User: A lone phenylalanine stands out in a site built mostly from strands, on the SUF system FeS cluster assembly SufBD core domain-containing protein of Candidatus Chisholmbacteria. What does a nanobody need to fit there?

Target: MEVRNYKIGENQSKQIVIEGSGQYVVELVGRGARAEIIGALTASGAEELHVDVTTHHRVPDTSADTFIRAVASDRSKVVLSGMIKIFRGAQKTNAFLTENVLIISDRAKADAVPKLEIEADDVRASHAATVSKINEEQLFYLRSRGLSEQSARELIVEGFLDVARKRIKSKKQ

Starting nanobody: EVQLVESGGGLVQTGDSLRLSCAASGSISSFDIMAWFRQAPGKQRELVARVLTPDETNYADFAKVRFTISRDTAKQTVYLQMSSLRPEDTAVYYCAVDKGRDRYWGQGTQVTVSS

Folding the sequences together gives this model.
Amino acid sequence: MEVRNYKIGENQSKQIVIEGSGQYVVELVGRGARAEIIGALTASGAEELHVDVTTHHRVPDTSADTFIRAVASDRSKVVLSGMIKIFRGAQKTNAFLTENVLIISDRAKADAVPKLEIEADDVRASHAATVSKINEEQLFYLRSRGLSEQSARELIVEGFLDVARKRIKSKKQ
Amino acid sequence: EVQLVESGGGLVQTGDSLRLSCAASGSISSFDIMAWFRQAPGKQRELVARVLTPDETNYADFAKVRFTISRDTAKQTVYLQMSSLRPEDTAVYYCAVDKGRDRYWGQGTQVTVSS
């Protein structure tokens, strides 16, 4: 699994877009450092998608917001792992991690495994993780409006992923 | 929305033990953090202890030896067992729940430790 390291210094802000499997380690090493970590991912066929995101809050007044959505289709496997580590002395940290996986086929598998390690008192941190199957009532409604099953599934998938994609800032030319 | 009701505070003597309770109404999940804070007269509110998920705990340095936090998930209740109480522990004790980005507070319960 590829390891990618990011170091965010004093009063720097960075958006990190997760584009595939890997271990992403984000080091917040200066006061006022801010990270936004975003992923909108799909796994199909027999692919195994493993994403591990860790934020290390080493000094006071840092923030991180991790938001990852993934879709597991066909016979694929998706594992989202997340860790927020707040070191001793890293007061005033704000750290949030959200992981949602949508399973759209019977043979696909998924897991979401968030963890917290907090060694500073005056901090705000939370995890949220869900693994859900496609909503059959939503699928039925779309099909009753004339969409094929495939088109209805694609619309549901795109709507699910767009929640994360909308957070991605546009690249400049 | 979450509402929090603390109980168990009171006037005690140095060396006594006291058990605080906080019951939460509304929906609380295993990922929500339940905690105790305290505020002494003239001081800022400070962490006493928190229950992380799954049932891991985190204590302020002053609380590590004398206080124990625990959680009853079925009752949506967090407890603070305080032992060997000192006058310096005199404060209003507040229950808190961190649900996502939101923090909910109880109204507090007074603990007074006489010498």

Reply: Every structure and verdict here comes from computed predictions of the interface, with no affinity measured. Numbering runs sequentially along each chain, without an antibody scheme.

That phenylalanine is target F96, and binder R101 rests against it. Elsewhere, binder F31 lies against target P114, H127 and A129, while the binder's CDR2 loop meets the target around I118 and D121. Each candidate is built on the best design so far, the template, and compared with it.

User: What is the expected effect of R103T on binding?

Reply: It is expected to diminish binding greatly. In CDR3, binder R103 lies against target R124 despite their shared positive charge. With threonine, the nanobody has no reliable placement. Arginines can stack their flat ends together, and threonine may be too short to replace that contact.

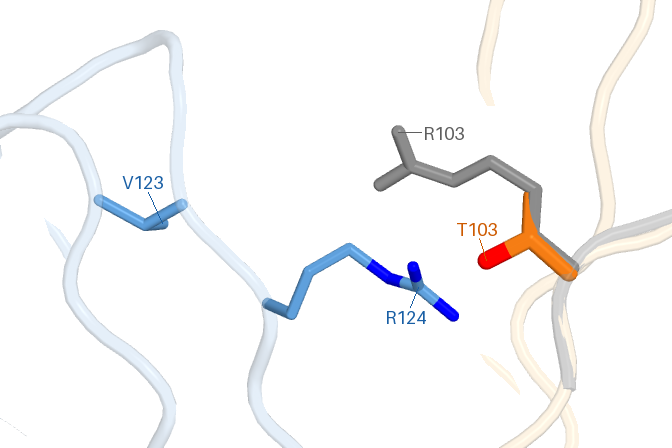
R103T is overlaid on the template's pose near target V123 and R124, with the old side chain gray, the new one orange and target residues blue. The close-ups each come from a single predicted structure, whose polar contacts are dashed; the text counts only contacts that most of the models share.

User: Does I33M+L52V weaken or strengthen the association with the target?

Reply: It is predicted to weaken it sharply. Binder I33 in CDR1 only grazes target L116 and A125, and L52 in CDR2 just reaches target I118. Such light contacts do not explain why the candidate fails to dock convincingly, and neither substitution can be singled out.

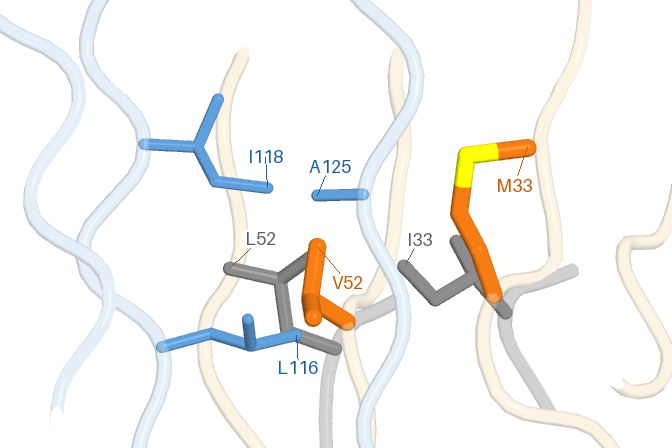
I33M+L52V is overlaid on the template's pose beside target L116, I118 and A125.

User: Evaluate R50Y+R103W against the template.

Reply: It probably underperforms the template by a wide margin. Binder R50 in CDR2 leans on target I118 and hydrogen bonds to the backbone of D121, while binder R103 meets target R124. With two aromatic replacements, the binding mode becomes uncertain. Stiff rings may be unable to follow the paths of these flexible arginines.

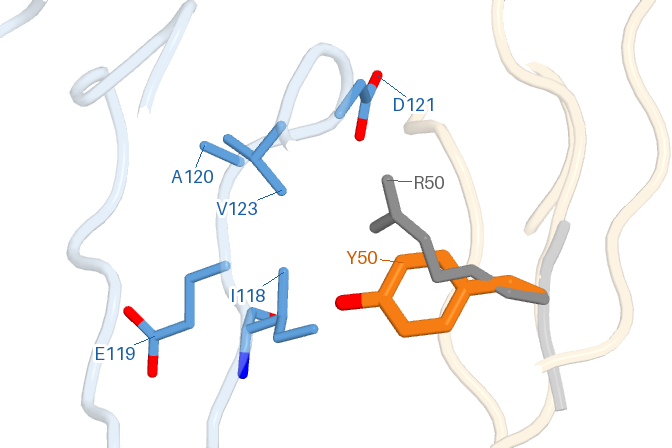
R50Y is overlaid on the template's pose near target I118, E119, A120, D121 and V123.

User: Consider D98G+R101Y. Does it raise, lower or preserve binding?

Reply: It lowers predicted binding steeply. Besides touching target F96, binder R101 forms a salt bridge with target D65 and a backbone hydrogen bond to R124. Its CDR3 neighbor D98 only brushes target R124. No dependable complex emerges. Tyrosine cannot supply the salt bridge, though glycine might also loosen the loop.

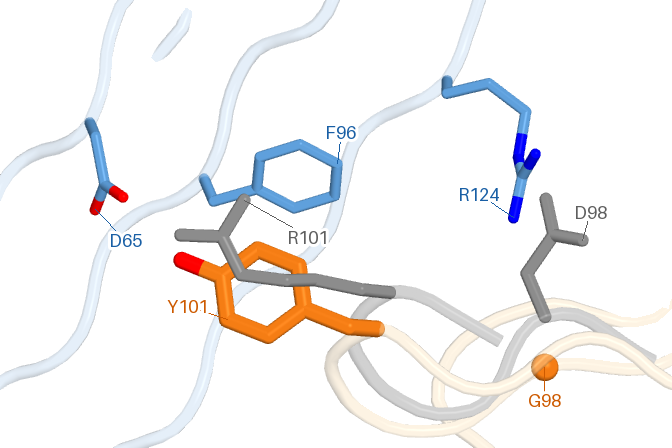
D98G+R101Y is overlaid on the template's pose with target D65, F96 and R124.

User: What should F31N+R50S do to binding?

Reply: It is expected to diminish binding severely. Binder F31 in CDR1 covers target P114, H127 and A129, and binder R50 spans target I118 and D121. Both replacements are small and polar, so they plausibly cover too little surface, but the candidate's position is too uncertain to confirm that.

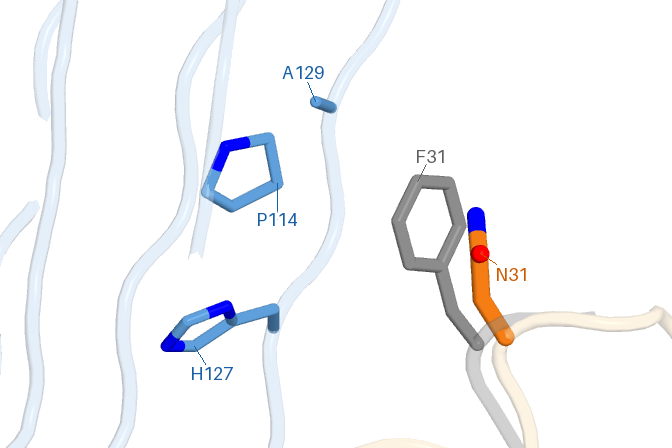
F31N is overlaid on the template's pose against target P114, H127 and A129.

User: Does F31L+D98G weaken or strengthen the association?

Reply: The prediction is that it weakens it greatly. Leucine keeps a hydrophobic side chain where binder F31 meets target P114, and glycine removes the binder's acidic group near target R124. With no trustworthy arrangement to inspect, this pair alone cannot show which substitution is responsible.

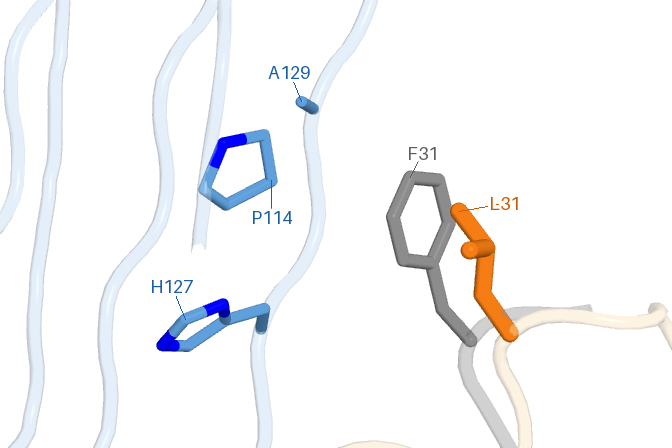
F31L is overlaid on the template's pose beside target P114, H127 and A129.

User: How does G100P compare with the template?

Reply: It probably falls far short. Binder G100 in CDR3 makes only glancing contact with target F96 and S126, and the proline version finds no settled position. Proline restricts the backbone and lacks an amide hydrogen, either of which could hinder a loop running alongside a target strand.

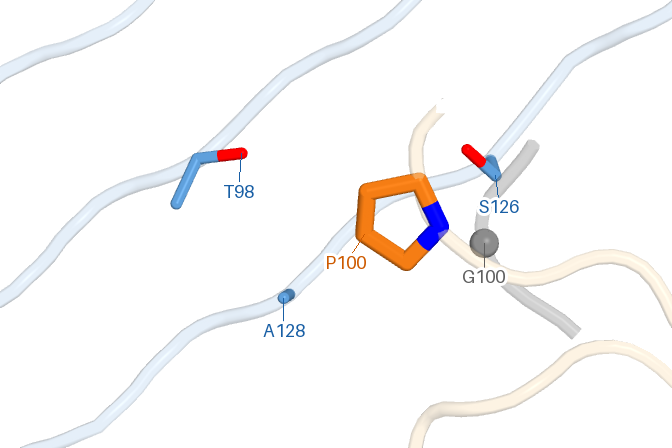
G100P is shown with target T98, S126 and A128.

User: Consider D98W+D102W. Is binding raised, lowered or preserved?

Reply: Modelled binding is much lower. Both CDR3 aspartates sit at the fringe of target R124, and the tryptophans' contacts cannot be reliably assigned. Removing two negative charges near an arginine may be costly, as may fitting two large rings into one loop.

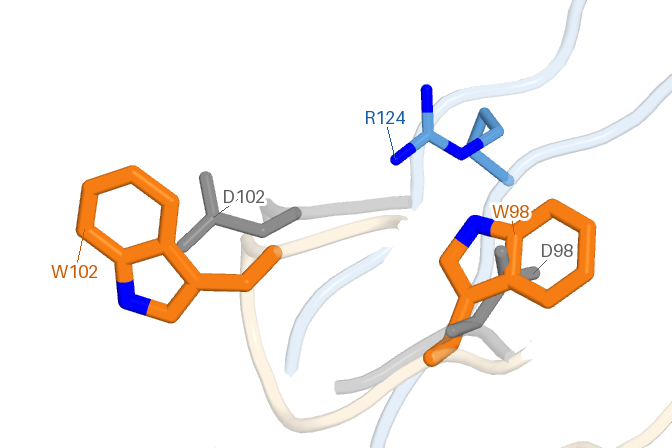
D98W+D102W is overlaid on the template's pose around target R124.

User: What is the expected effect of L52V+N58V?

Reply: It is expected to diminish binding greatly, so the starting design remains the template. In CDR2, binder L52 skims target I118 and binder N58 hydrogen bonds to that residue's backbone. The candidate has no clear docking geometry. A valine side chain cannot make that bond, but L52V appears in another poor candidate too, so the cause stays open.

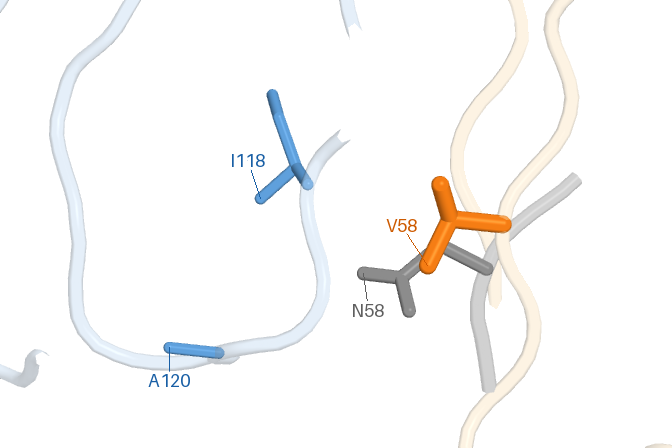
N58V is shown beside target I118 and A120.

User: Does N58H+Y59D weaken or strengthen the association?

Reply: It is predicted to strengthen it greatly, and both substitutions enter the template. In place of asparagine's bond to the target backbone, binder H58 nestles against target I118 and A120 and hydrogen bonds to D121. Next door, binder Y59 only grazes target D121, and D59 makes no lasting contact. Histidine offers a flat surface together with polar nitrogens, which seems to suit this partly hydrophobic, partly acidic stretch, although its contribution is not isolated.

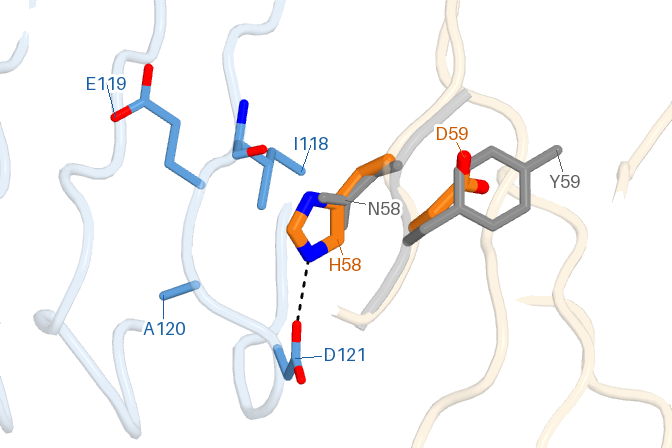
N58H+Y59D is shown with target I118, E119, A120 and D121.

User: Evaluate G100M against this template.

Reply: It probably outperforms the template, and it is carried forward. Where glycine hardly reaches the target, binder M100 lies across target F96, S126, H127 and A128 and makes a backbone hydrogen bond to S126. A flexible hydrophobic chain appears well suited to this strand surface. Binder D98 also gains a salt bridge with target R124, and binder R101 is no longer close to the like charge of target R167, so some benefit may be indirect.

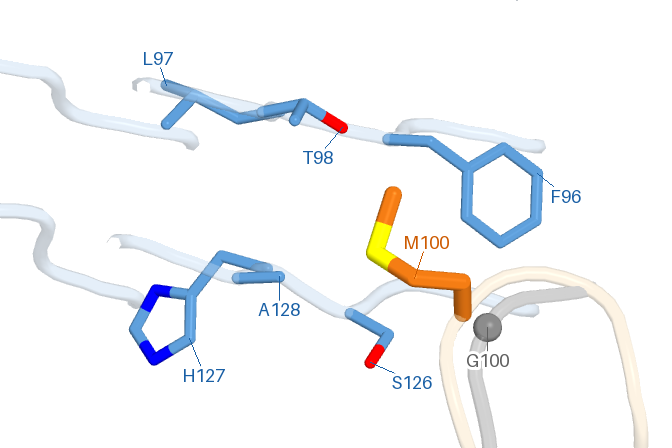
G100M is shown with target F96, L97, T98, S126, H127 and A128.

User: Consider R103Y. Does it raise, lower or preserve binding?

Reply: It lowers predicted binding drastically. Replacing the binder arginine that rests on target R124 again leaves no credible complex. Threonine and tyrosine each fare badly alone, so bulk seems insufficient. Arginine's particular shape or charge may matter, though the contacts do not reveal why it is favored beside another positive charge.

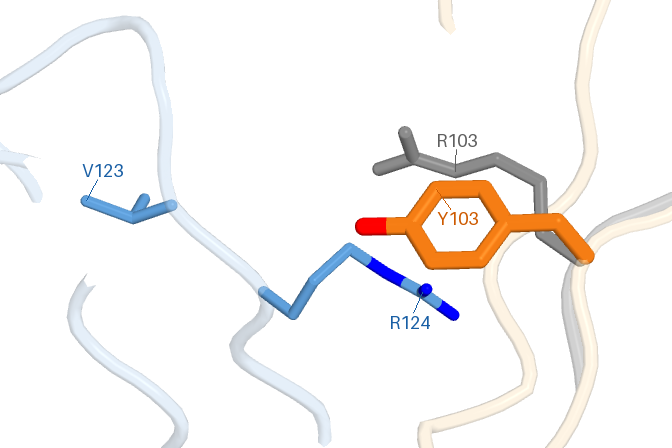
R103Y is overlaid on the template's pose near target V123 and R124.

User: What effect is expected from F31L+D59G?

Reply: It is expected to enhance binding, and both substitutions join the template. Binder L31 retains target P114 and A129 while exchanging H127 for A128, and binder G59 lightly touches target D121. Binder H58 gains a hydrogen bond to the backbone of target I118 but gives up packing against A120 and D121.

Either substitution could account for the gain. Leucine is evidently acceptable here, which suggests that the poor result of F31L+D98G reflects D98G or the earlier template.

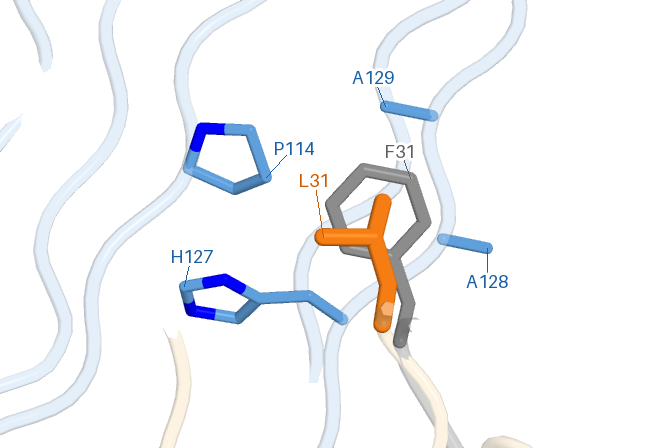
F31L is shown against target P114, H127, A128 and A129.

User: Does M100G weaken or strengthen the association?

Reply: It is predicted to weaken it, so methionine stays. Glycine keeps the backbone hydrogen bond to target S126 but loses the packing across F96, S126, H127 and A128. The salt bridge between binder E56 and target K115 also disappears. Because the backbone bond survives, this reversal supports a role for the methionine side chain itself.

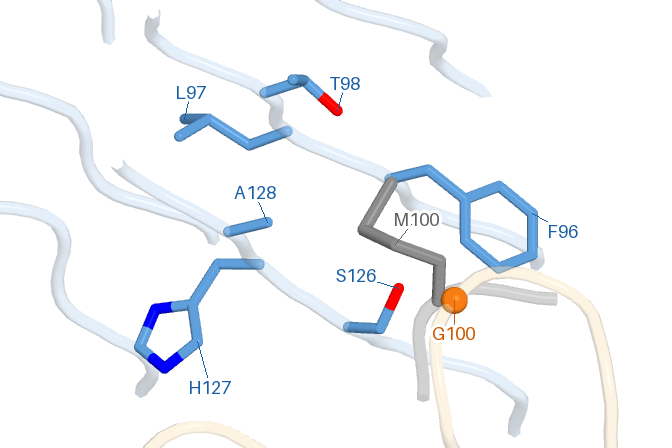
M100G is shown with target F96, L97, T98, S126, H127 and A128.

User: How does L31Y+R50Y measure up to the template?

Reply: It probably does far worse. Binder L31 fits against target P114, A128 and A129, while binder R50 touches target I118 and now hydrogen bonds to the backbones of both A120 and D121. The double tyrosine cannot be placed with confidence. Tyrosine lacks arginine's several hydrogen bond donors, a possible problem in both R50Y candidates, but crowding at binder position 31 could contribute.

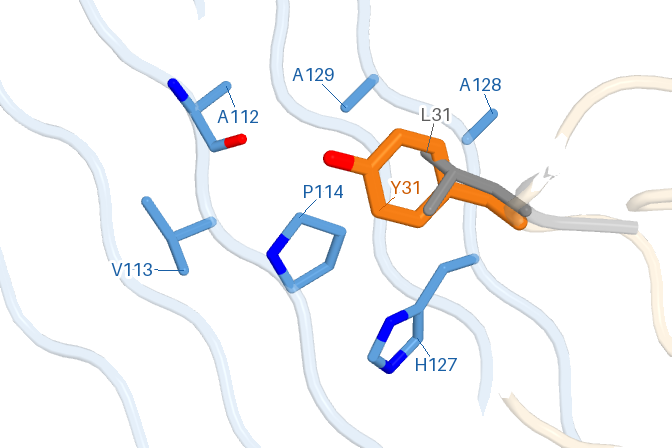
L31Y is overlaid on the template's pose near target A112, V113, P114, H127, A128 and A129.

User: Consider I33Y+R101L. Is binding raised, lowered or preserved?

Reply: Computed binding drops sharply. In this template, binder I33 sits against target L116, and binder R101 still links target D65, F96 and R124. The candidate yields no reliable structure of the complex. Leucine, like tyrosine earlier, cannot pair with the charge of target D65, and the larger ring at binder position 33 may also fit poorly.

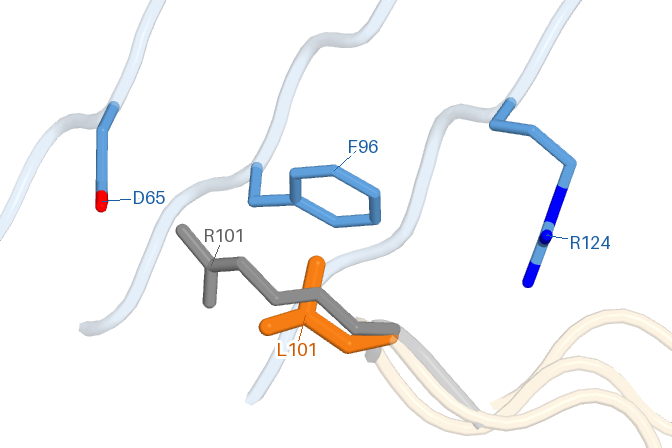
R101L is overlaid on the template's pose with target D65, F96 and R124.

User: What is the expected effect of I33L+D98P?

Reply: It is expected to diminish binding greatly, leaving the template unchanged. Binder I33 contacts target L116, and binder D98 forms a salt bridge with target R124. Their replacements have no well-defined position on the target. Leucine is a modest change of shape, whereas proline removes the charge and constrains CDR3, making it the likelier, though unproven, cause.

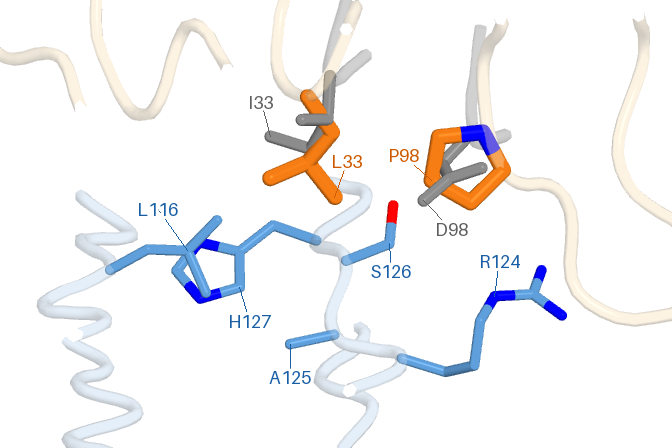
I33L+D98P is overlaid on the template's pose near target L116, R124, A125, S126 and H127.

User: Which design comes out best overall?

Reply: The one carrying F31L+N58H+Y59G+G100M relative to the start. Its predicted binding is far better than the starting nanobody's, and its interface is modelled with confidence.

Its sequence is: EVQLVESGGGLVQTGDSLRLSCAASGSISSLDIMAWFRQAPGKQRELVARVLTPDETHGADFAKVRFTISRDTAKQTVYLQMSSLRPEDTAVYYCAVDKMRDRYWGQGTQVTVSS

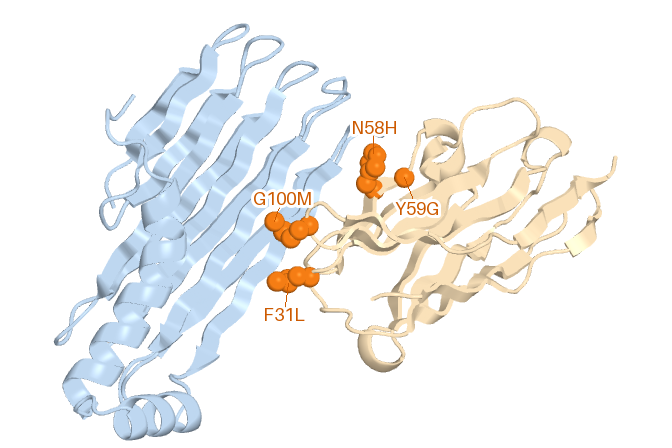
The whole final complex is shown with the target pale blue, the binder pale orange and the side chains that differ from the start as orange spheres.

User: What does this target want from a binder?

Reply: The predictions favor hydrophobic side chains over its strands. The clearest case is binder M100 across target F96 and S126 to A128, supported by single substitutions in both directions. Binder L31 covers target P114, A128 and A129, binder I33 meets target L116, and binder L52 meets target L116 and I118.

Along target I118 to D121, they favor side chains that both pack and hydrogen bond, namely binder R50 and H58, with glycine accepted at position 59. Complementary charges complete the modelled interface: binder R101, D98, E56 and D61 pair with target D65, R124, K115 and R88, respectively. Binder R103 is also worth keeping, despite its closeness to target R124.

The predictions disfavor proline at binder position 100, a return to glycine there, and threonine or tyrosine at 103. They also disfavor every candidate that replaces binder I33, R50, L52, D98, R101 or D102, although those warnings come from paired substitutions and are less certain for any one position.